Researcher: A tryptophan sits on a strand at this site on the target, a DUF3168 domain-containing protein from Burkholderiaceae. The binder is a nanobody, numbered sequentially rather than by an antibody scheme.

Target: MPSVEGIVHGALKALADGRVYPDLAKTRAAVPYIVYQAVGGIDETTLSGADQLQNTRMQITVWAADRATASSLMQQIRNAMTAEPVRAVPIGAPVSEYEDDTKLYGSRLDFSVWWRP

Starting nanobody: QVQLQESGGGLVQPGGSLRLSCAASGFTFSKYAMSWVRQAPGEGREWVSSITGDGGYTYYADSVKGRFTIARDNVKNTLYLLMDSLKSDDTAVYYCAKISYDDDSYNGRIYWGQGTQVTVSS

Here is the predicted structure of the unmutated complex.
């Protein structure tokens, strides 16, 4: 049974020439790259169910050398995450970031993902 | 206090139609995505459909795609599920759901209504 991280990775793996990483990019990752992280969610366990419907808040961040690339890739992420089979719902709008140490432009968006373990 | 109240369920024959409603109060309705989730007797809960806060995007489980339509009226603070071509497999209690996340943490809470029974039987 795929984890929610596996489901998300599968949806994003074709983007950014495959530079899609859980939690952290590898050291000196080429740009652009995508990071995804389960940052929260609801795990309701009941005594009655064999399968439990879950909802996870998945945070996805793009890092790129310029703002236009970061924004374009975030739109592709939004399209992939909201399509089959993930059908996630975006939470709010993308937040722009800039990391001065790396000189990279970031775009971050959280998604509400319904899934079944 | 977040309150969700479903209505519109009932007994219907296969091939029939129903419209479910969910009246929402206690929060700024238009800011939050809403979902329908159903639970058949003796089974786990099954996500059915979701809609974004502004209504711009809708999402459906494969089992209901093409037959069900989610909608919202942000003036009346009401979520809808229009169900066509109903099958016996659609028999369930239908809940509307709101997920809230705290600003200072990413842990969330699901708010459920009491549910409305839909029974599809010949």
């Amino acid at each position: 049974m795929p984890s929610v991280e596996g489901i998300v990775h599968g949806a994003l793996k074709a983007l950014a020439d495959g530079r899609v990483y859980p939690d952290l990019a590898k050291t000196r990752a080429a740009v652009p790259y995508i990071v995804y992280q389960a940052v929260g969610g609801i795990d309701e366990t009941t005594l009655s169910g064999a399968d439990q419907l879950q909802n996870t808040r998945m945070q996805i961040t793009v890092w790129a050398a310029d703002r236009a690339t970061a924004s374009s890739l975030m739109q592709q992420i939004r399209n992939a995450m909201t399509a089959e089979p993930v059908r996630a719902v975006p939470i709010g709008a993308p937040v722009s970031e800039y990391e001065d140490d790396t000189k990279l432009y970031g775009s971050r968006l959280d998604f509400s993902v319904w899934w079944r373990p | 206090q977040v309150q969700l109240q479903e209505s519109g369920g009932g007994l219907v024959q296969p091939g029939g139609s129903l419209r479910l409603s969910c009246a929402a109060s206690g929060f700024t309705f238009s800011k939050y995505a809403m979902s329908w989730v159903r639970q058949a007797p003796g089974e786990g809960r099954e996500w059915v459909s979701s809609i974004t806060g502004d209504g711009g995007y809708t999402y459906y489980a494969d089992s209901v795609k093409g037959r069900f339509t989610i909608a919202r009226d942000n003036v009346k603070n009401t979520l809808y599920l229009l169900m066509d071509s109903l099958k016996s497999d659609d028999t369930a209690v239908y809940y509307c759901a709101k997920i809230s996340y705290d600003d200072d943490s990413y842990n969330g809470r699901i708010y459920w209504g009491q549910g409305t029974q839909v029974t599809v039987s010949s």

Modeller: That is target W114, touched by binder S35, W47, I99 and I110. Every structure here, and every gain, loss or tie, is computed rather than measured.

Researcher: Is I99F+R109F, in CDR3, an upgrade?

Modeller: No, a predicted downgrade. Binder I99 packs against target N55 and W114, while R109 only grazes target I42. The variant cannot be placed reliably, so neither edit can be singled out.

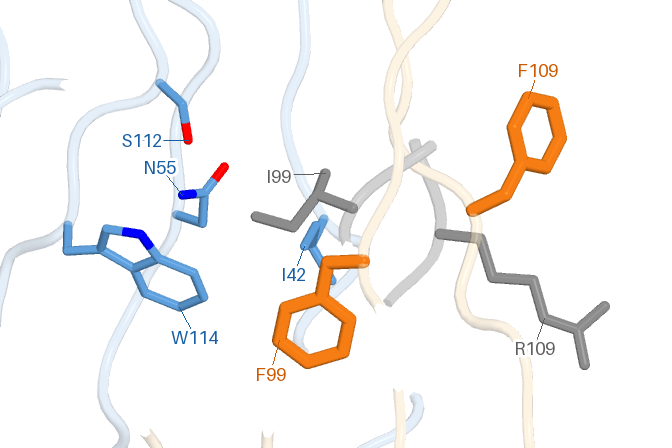
I99F+R109F near target I42, N55, S112 and W114, with old side chains gray, new ones orange and target residues blue. The close-ups each come from a single predicted structure, whose polar contacts are dashed; the text goes by what most predictions agree on, which may be fewer bonds.

Researcher: Is binding gained or reduced with Y106G, also in CDR3?

Modeller: Neither; predicted binding is unchanged. The tyrosine lies against target V39 and R57 and hydrogen-bonds to Q59. Glycine instead makes a backbone-to-backbone hydrogen bond with target G41, which may compensate.

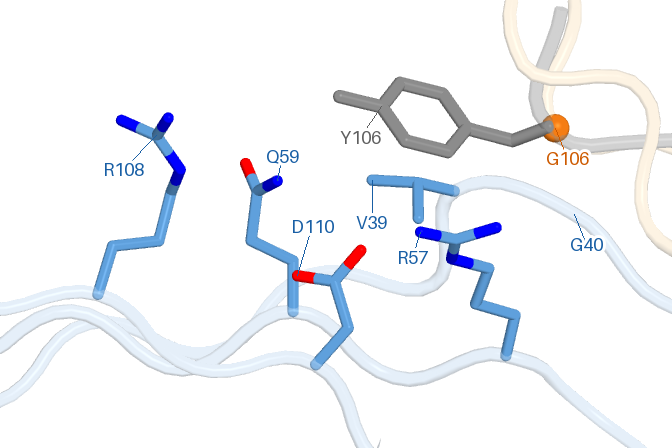
Y106G beside target V39, R57 and Q59.

Researcher: Is the I99R variant predicted to bind more strongly?

Modeller: No, more weakly, and its pose is uncertain. A long, charged side chain probably suits the space by target N55 and W114 less well than hydrophobic isoleucine.

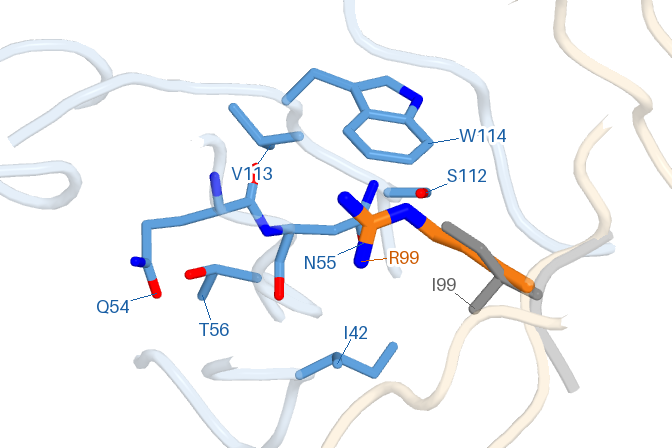
I99R laid onto the earlier design's pose, near target N55, S112 and W114.

Researcher: Does binding go down after G108Q in CDR3?

Modeller: No, it is predicted to stay level. Glycine skims target G41 and I42; glutamine rests on G41 and hydrogen-bonds to the target's N55 backbone. Binder I110 loses its packing on target I42, perhaps cancelling the benefit.

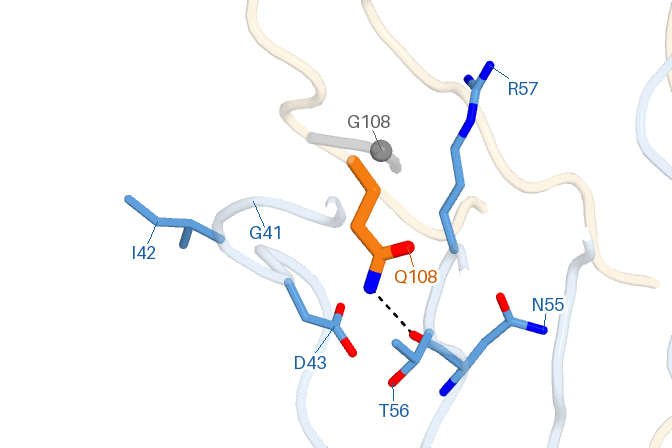
G108Q beside target G41, I42 and N55.

Researcher: Would Y59V, in CDR2, bind better or worse than the best design so far, still the starting one?

Modeller: Better, by prediction, so it carries forward. Tyrosine packs against target T82 and V89, whereas valine meets target R87. Binder Y57 now contacts target T82 and P90 and hydrogen-bonds to the T82 backbone, suggesting that the smaller residue lets its neighbour settle in.

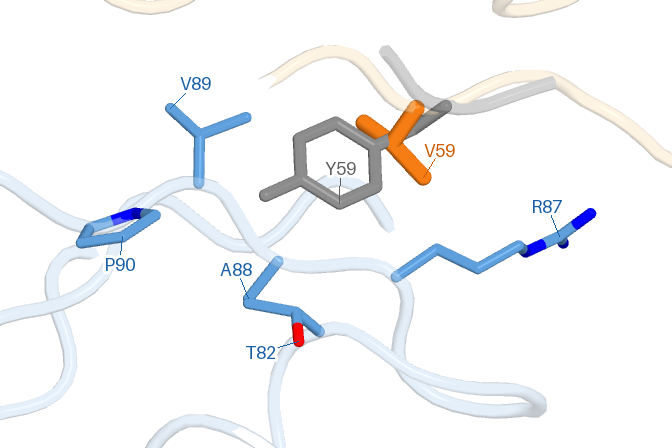
Y59V among target T82, R87, V89 and P90.

Researcher: Give me a call on Y106R: keep, cut, or indifferent?

Modeller: Indifferent; modelled binding is flat, so tyrosine stays. Packing against target V39 and R57 gives way to a backbone hydrogen bond with target G41, just as with glycine.

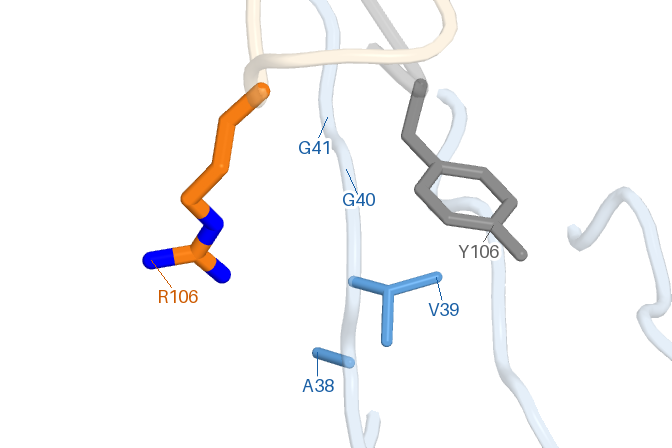
Y106R near target V39 and G41, with the old binder laid onto the new pose.

Researcher: Is Y57S+I99V, spanning CDR2 and CDR3, an upgrade?

Modeller: Yes, a predicted upgrade, and both edits are kept. Serine gives up the tyrosine's hydrogen bond and its packing on target T82, V89 and P90, and only brushes target R78. Valine retains target N55 and W114 and adds I42, while binder A97 reaches W114 and binder Y106 leaves target R57. A closer fit around the tryptophan may outweigh the losses, but the two edits cannot be credited separately.

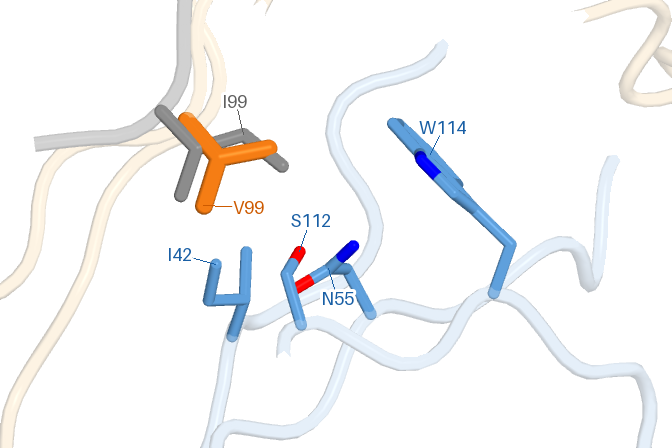
I99V among target I42, N55, S112 and W114.

Researcher: Is binding gained or reduced with V99Q?

Modeller: Reduced, in the prediction. Glutamine replaces valine's packing against target I42, N55 and W114 with hydrogen bonds to target N55 and S112, and binder Y101 loses its own bond to N55. Polar contacts seem a poor exchange for covering this largely hydrophobic patch.

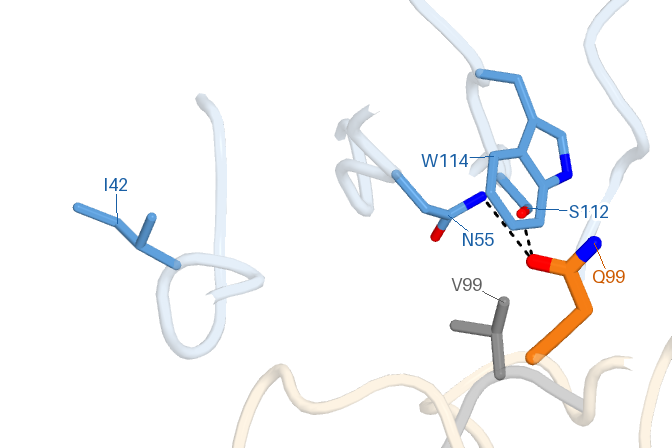
V99Q beside target I42, N55, S112 and W114.

Researcher: Is the V99F variant predicted to bind more strongly?

Modeller: No, it appears to bind far more weakly, with no dependable pose. Phenylalanine is hydrophobic too, so the likely problem is fitting a rigid ring where valine meets target I42, N55 and W114.

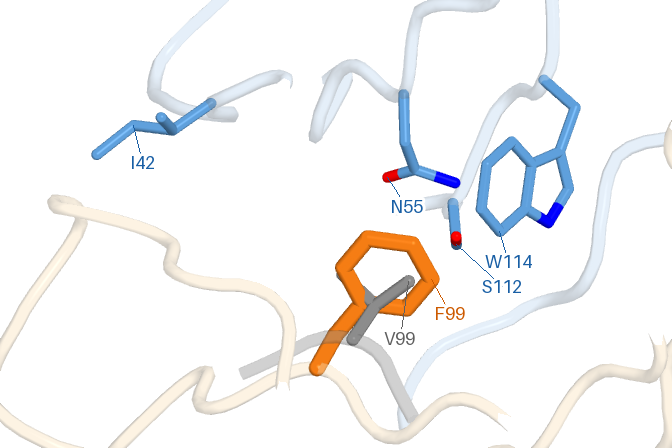
V99F near target I42, N55 and W114.

Researcher: Does binding go down after Y101T in CDR3?

Modeller: Yes, predicted binding falls sharply. Tyrosine spans target I42, R57 and I91 and hydrogen-bonds to target N55 and S112. Threonine, apparently too short for that, makes only a backbone hydrogen bond to R57. New packing between binder S50 and target V89 does not make up the difference.

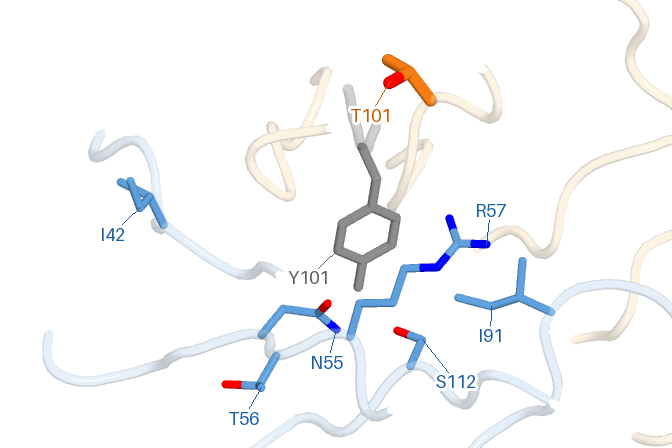
Y101T among target I42, N55, R57, I91 and S112.

Researcher: Would V99H bind better or worse than the best design so far?

Modeller: Worse, as modelled. Histidine trades valine's contacts for packing and a hydrogen bond at target S112. Binder I110 gains target N55, but binder A97 loses target W114 and binder Y101 loses its N55 bond. As with glutamine, a larger polar group seems to unsettle its neighbours.

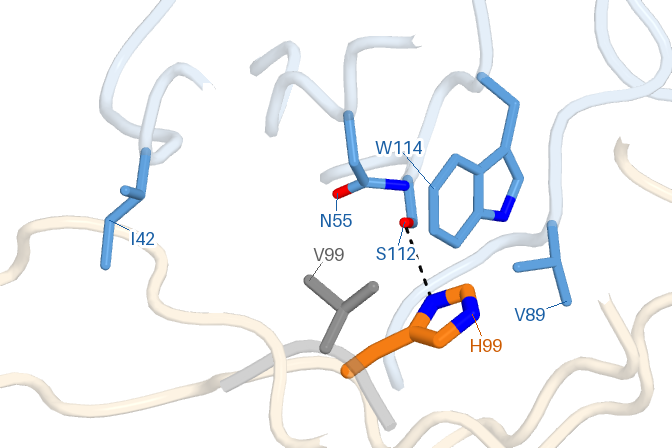
V99H beside target N55, S112 and W114.

Researcher: Keep, cut, or indifferent on Y101E+Y106N?

Modeller: Cut; predicted binding worsens. Glutamate forms a salt bridge with target R57 but gives up the tyrosine's packing and hydrogen bonds. Asparagine loses target V39 and finds no lasting partner. The earlier variants make position 101 the likelier cause, though neither edit appears alone.

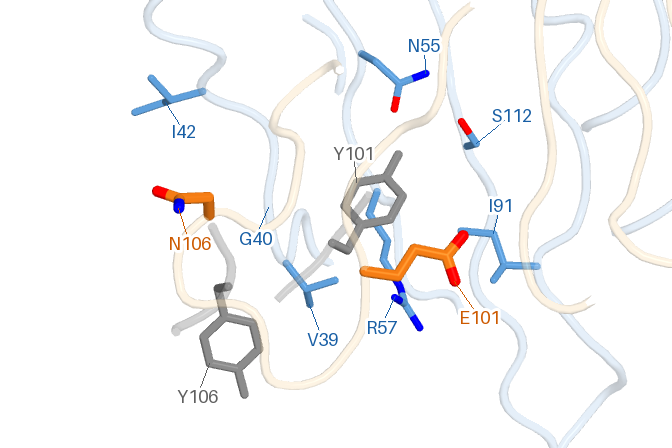
Y101E+Y106N near target V39, N55, R57 and I91.

Researcher: Is S57T, in CDR2, an upgrade?

Modeller: Yes, a computed upgrade, and it carries forward. Serine hardly reaches target R78, whereas threonine sits against target T82, and binder S50 and V59 both gain target V89. The extra methyl group plausibly helps seat CDR2 against this helix and loop.

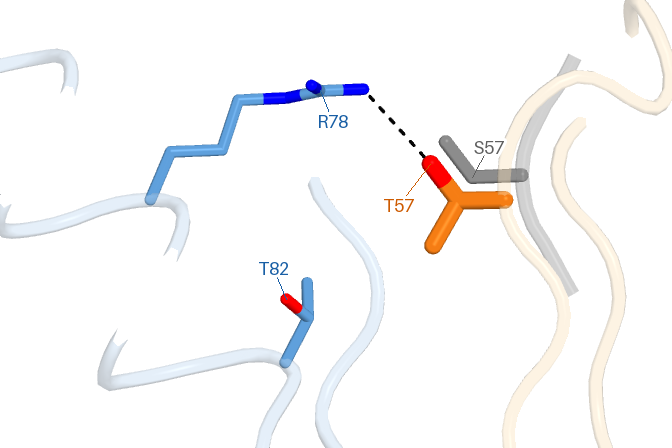
S57T beside target R78 and T82.

Researcher: Is binding gained or reduced with R109K in CDR3?

Modeller: Neither is predicted, so arginine stays. Both side chains are positive and only graze target I42, leaving little to change.

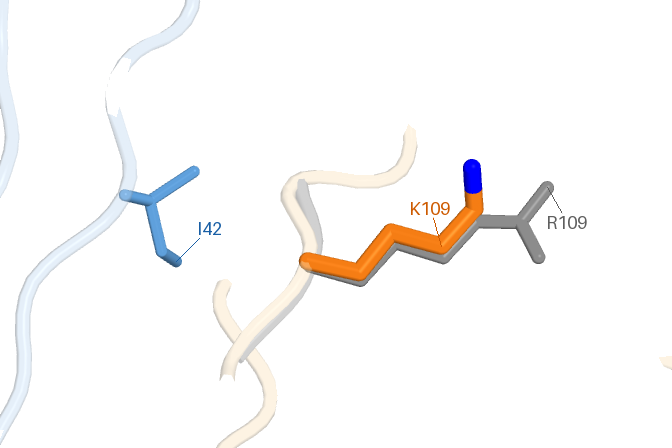
R109K near target I42.

Researcher: Is G108S+I110N, also in CDR3, predicted to bind more strongly?

Modeller: No, far more weakly, and no trustworthy pose emerges. Binder G108 scarcely meets target I42, but I110 packs against both target I42 and W114. Losing that hydrophobic cover is a plausible cause, although serine may contribute.

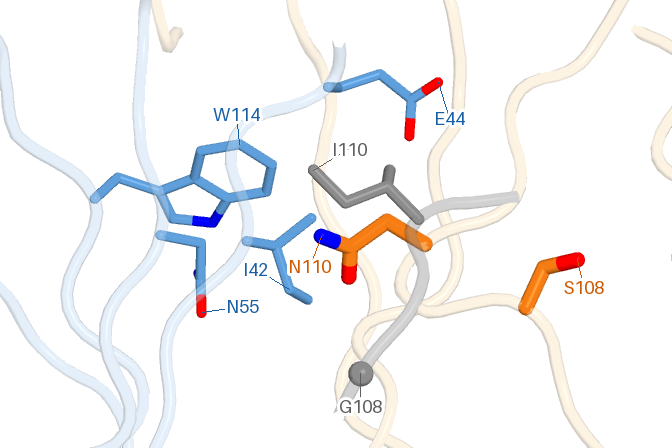
G108S+I110N laid onto the earlier design's pose, near target I42, E44, N55 and W114.

Researcher: Does binding go down with Y106R on the present design?

Modeller: No, it again stays level in the prediction, and tyrosine remains. Arginine keeps the contact with target V39 and loses target R57, which suggests that this second contact contributes little.

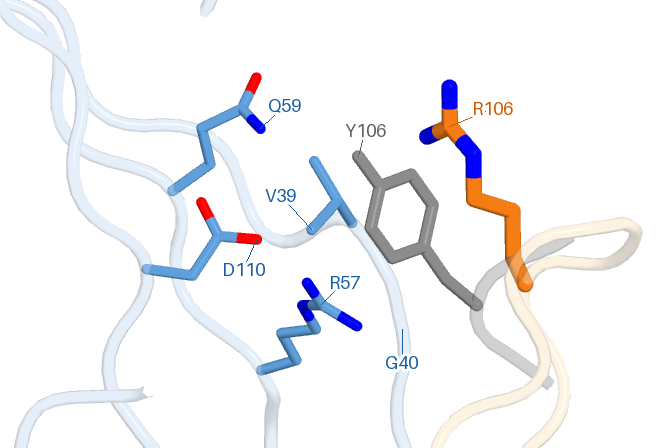
Y106R beside target V39, R57 and Q59.

Researcher: Would S50R+S100N, in CDR2 and CDR3, bind better or worse than the best design so far?

Modeller: Far worse, by prediction. Binder S50 lies against target V89, and S100 just brushes target I42. Arginine may crowd the interface, but the variant's placement is too uncertain for contacts to explain the loss or separate the edits.

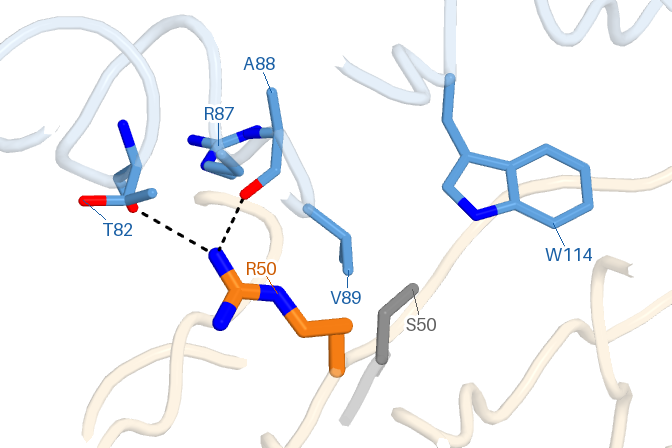
S50R near target R87, V89 and W114.

Researcher: Which design comes out best overall?

Modeller: The one carrying Y57T+Y59V+I99V. It is predicted to bind far better than the start, with moderate confidence in its interface.

Final nanobody: QVQLQESGGGLVQPGGSLRLSCAASGFTFSKYAMSWVRQAPGEGREWVSSITGDGGTTVYADSVKGRFTIARDNVKNTLYLLMDSLKSDDTAVYYCAKVSYDDDSYNGRIYWGQGTQVTVSS

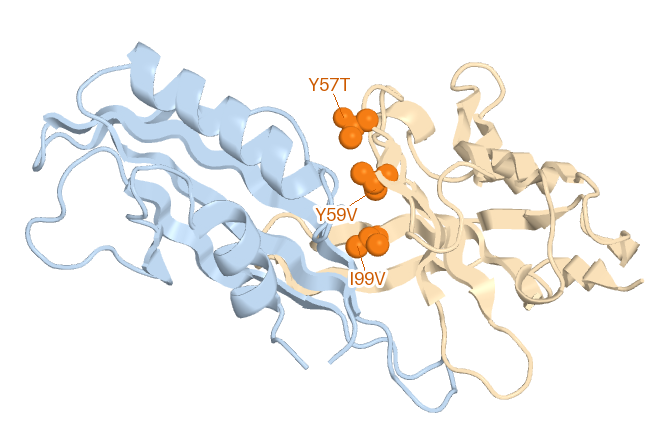
The whole final complex, with the target pale blue, the binder pale orange and side chains that differ from the start as orange spheres.

Researcher: What does this target want from a binder?

Modeller: The predictions favor hydrophobic cover around target W114 and I42, with compact valine at binder 99 and probably isoleucine at 110. At binder 101 they favor tyrosine, which packs against target R57 and I91 while hydrogen-bonding to N55. In CDR2, small branched residues, threonine at 57 and valine at 59, suit the surface around target T82 and V89.

Binder S35, V37, R45 and W47 together cover target W114 and L53, while binder D62 and K65 form salt bridges with target R87 and E84, though no variant tests those positions. Binder 106 tolerates glycine or arginine, 108 glutamine and 109 lysine, all without predicted gain.

The predictions argue against bulky, polar or charged residues at binder 99 and against removing the ring at 101. Less certainly, since the evidence comes from paired edits, they also disfavor a polar residue at 110 and a large one at 50.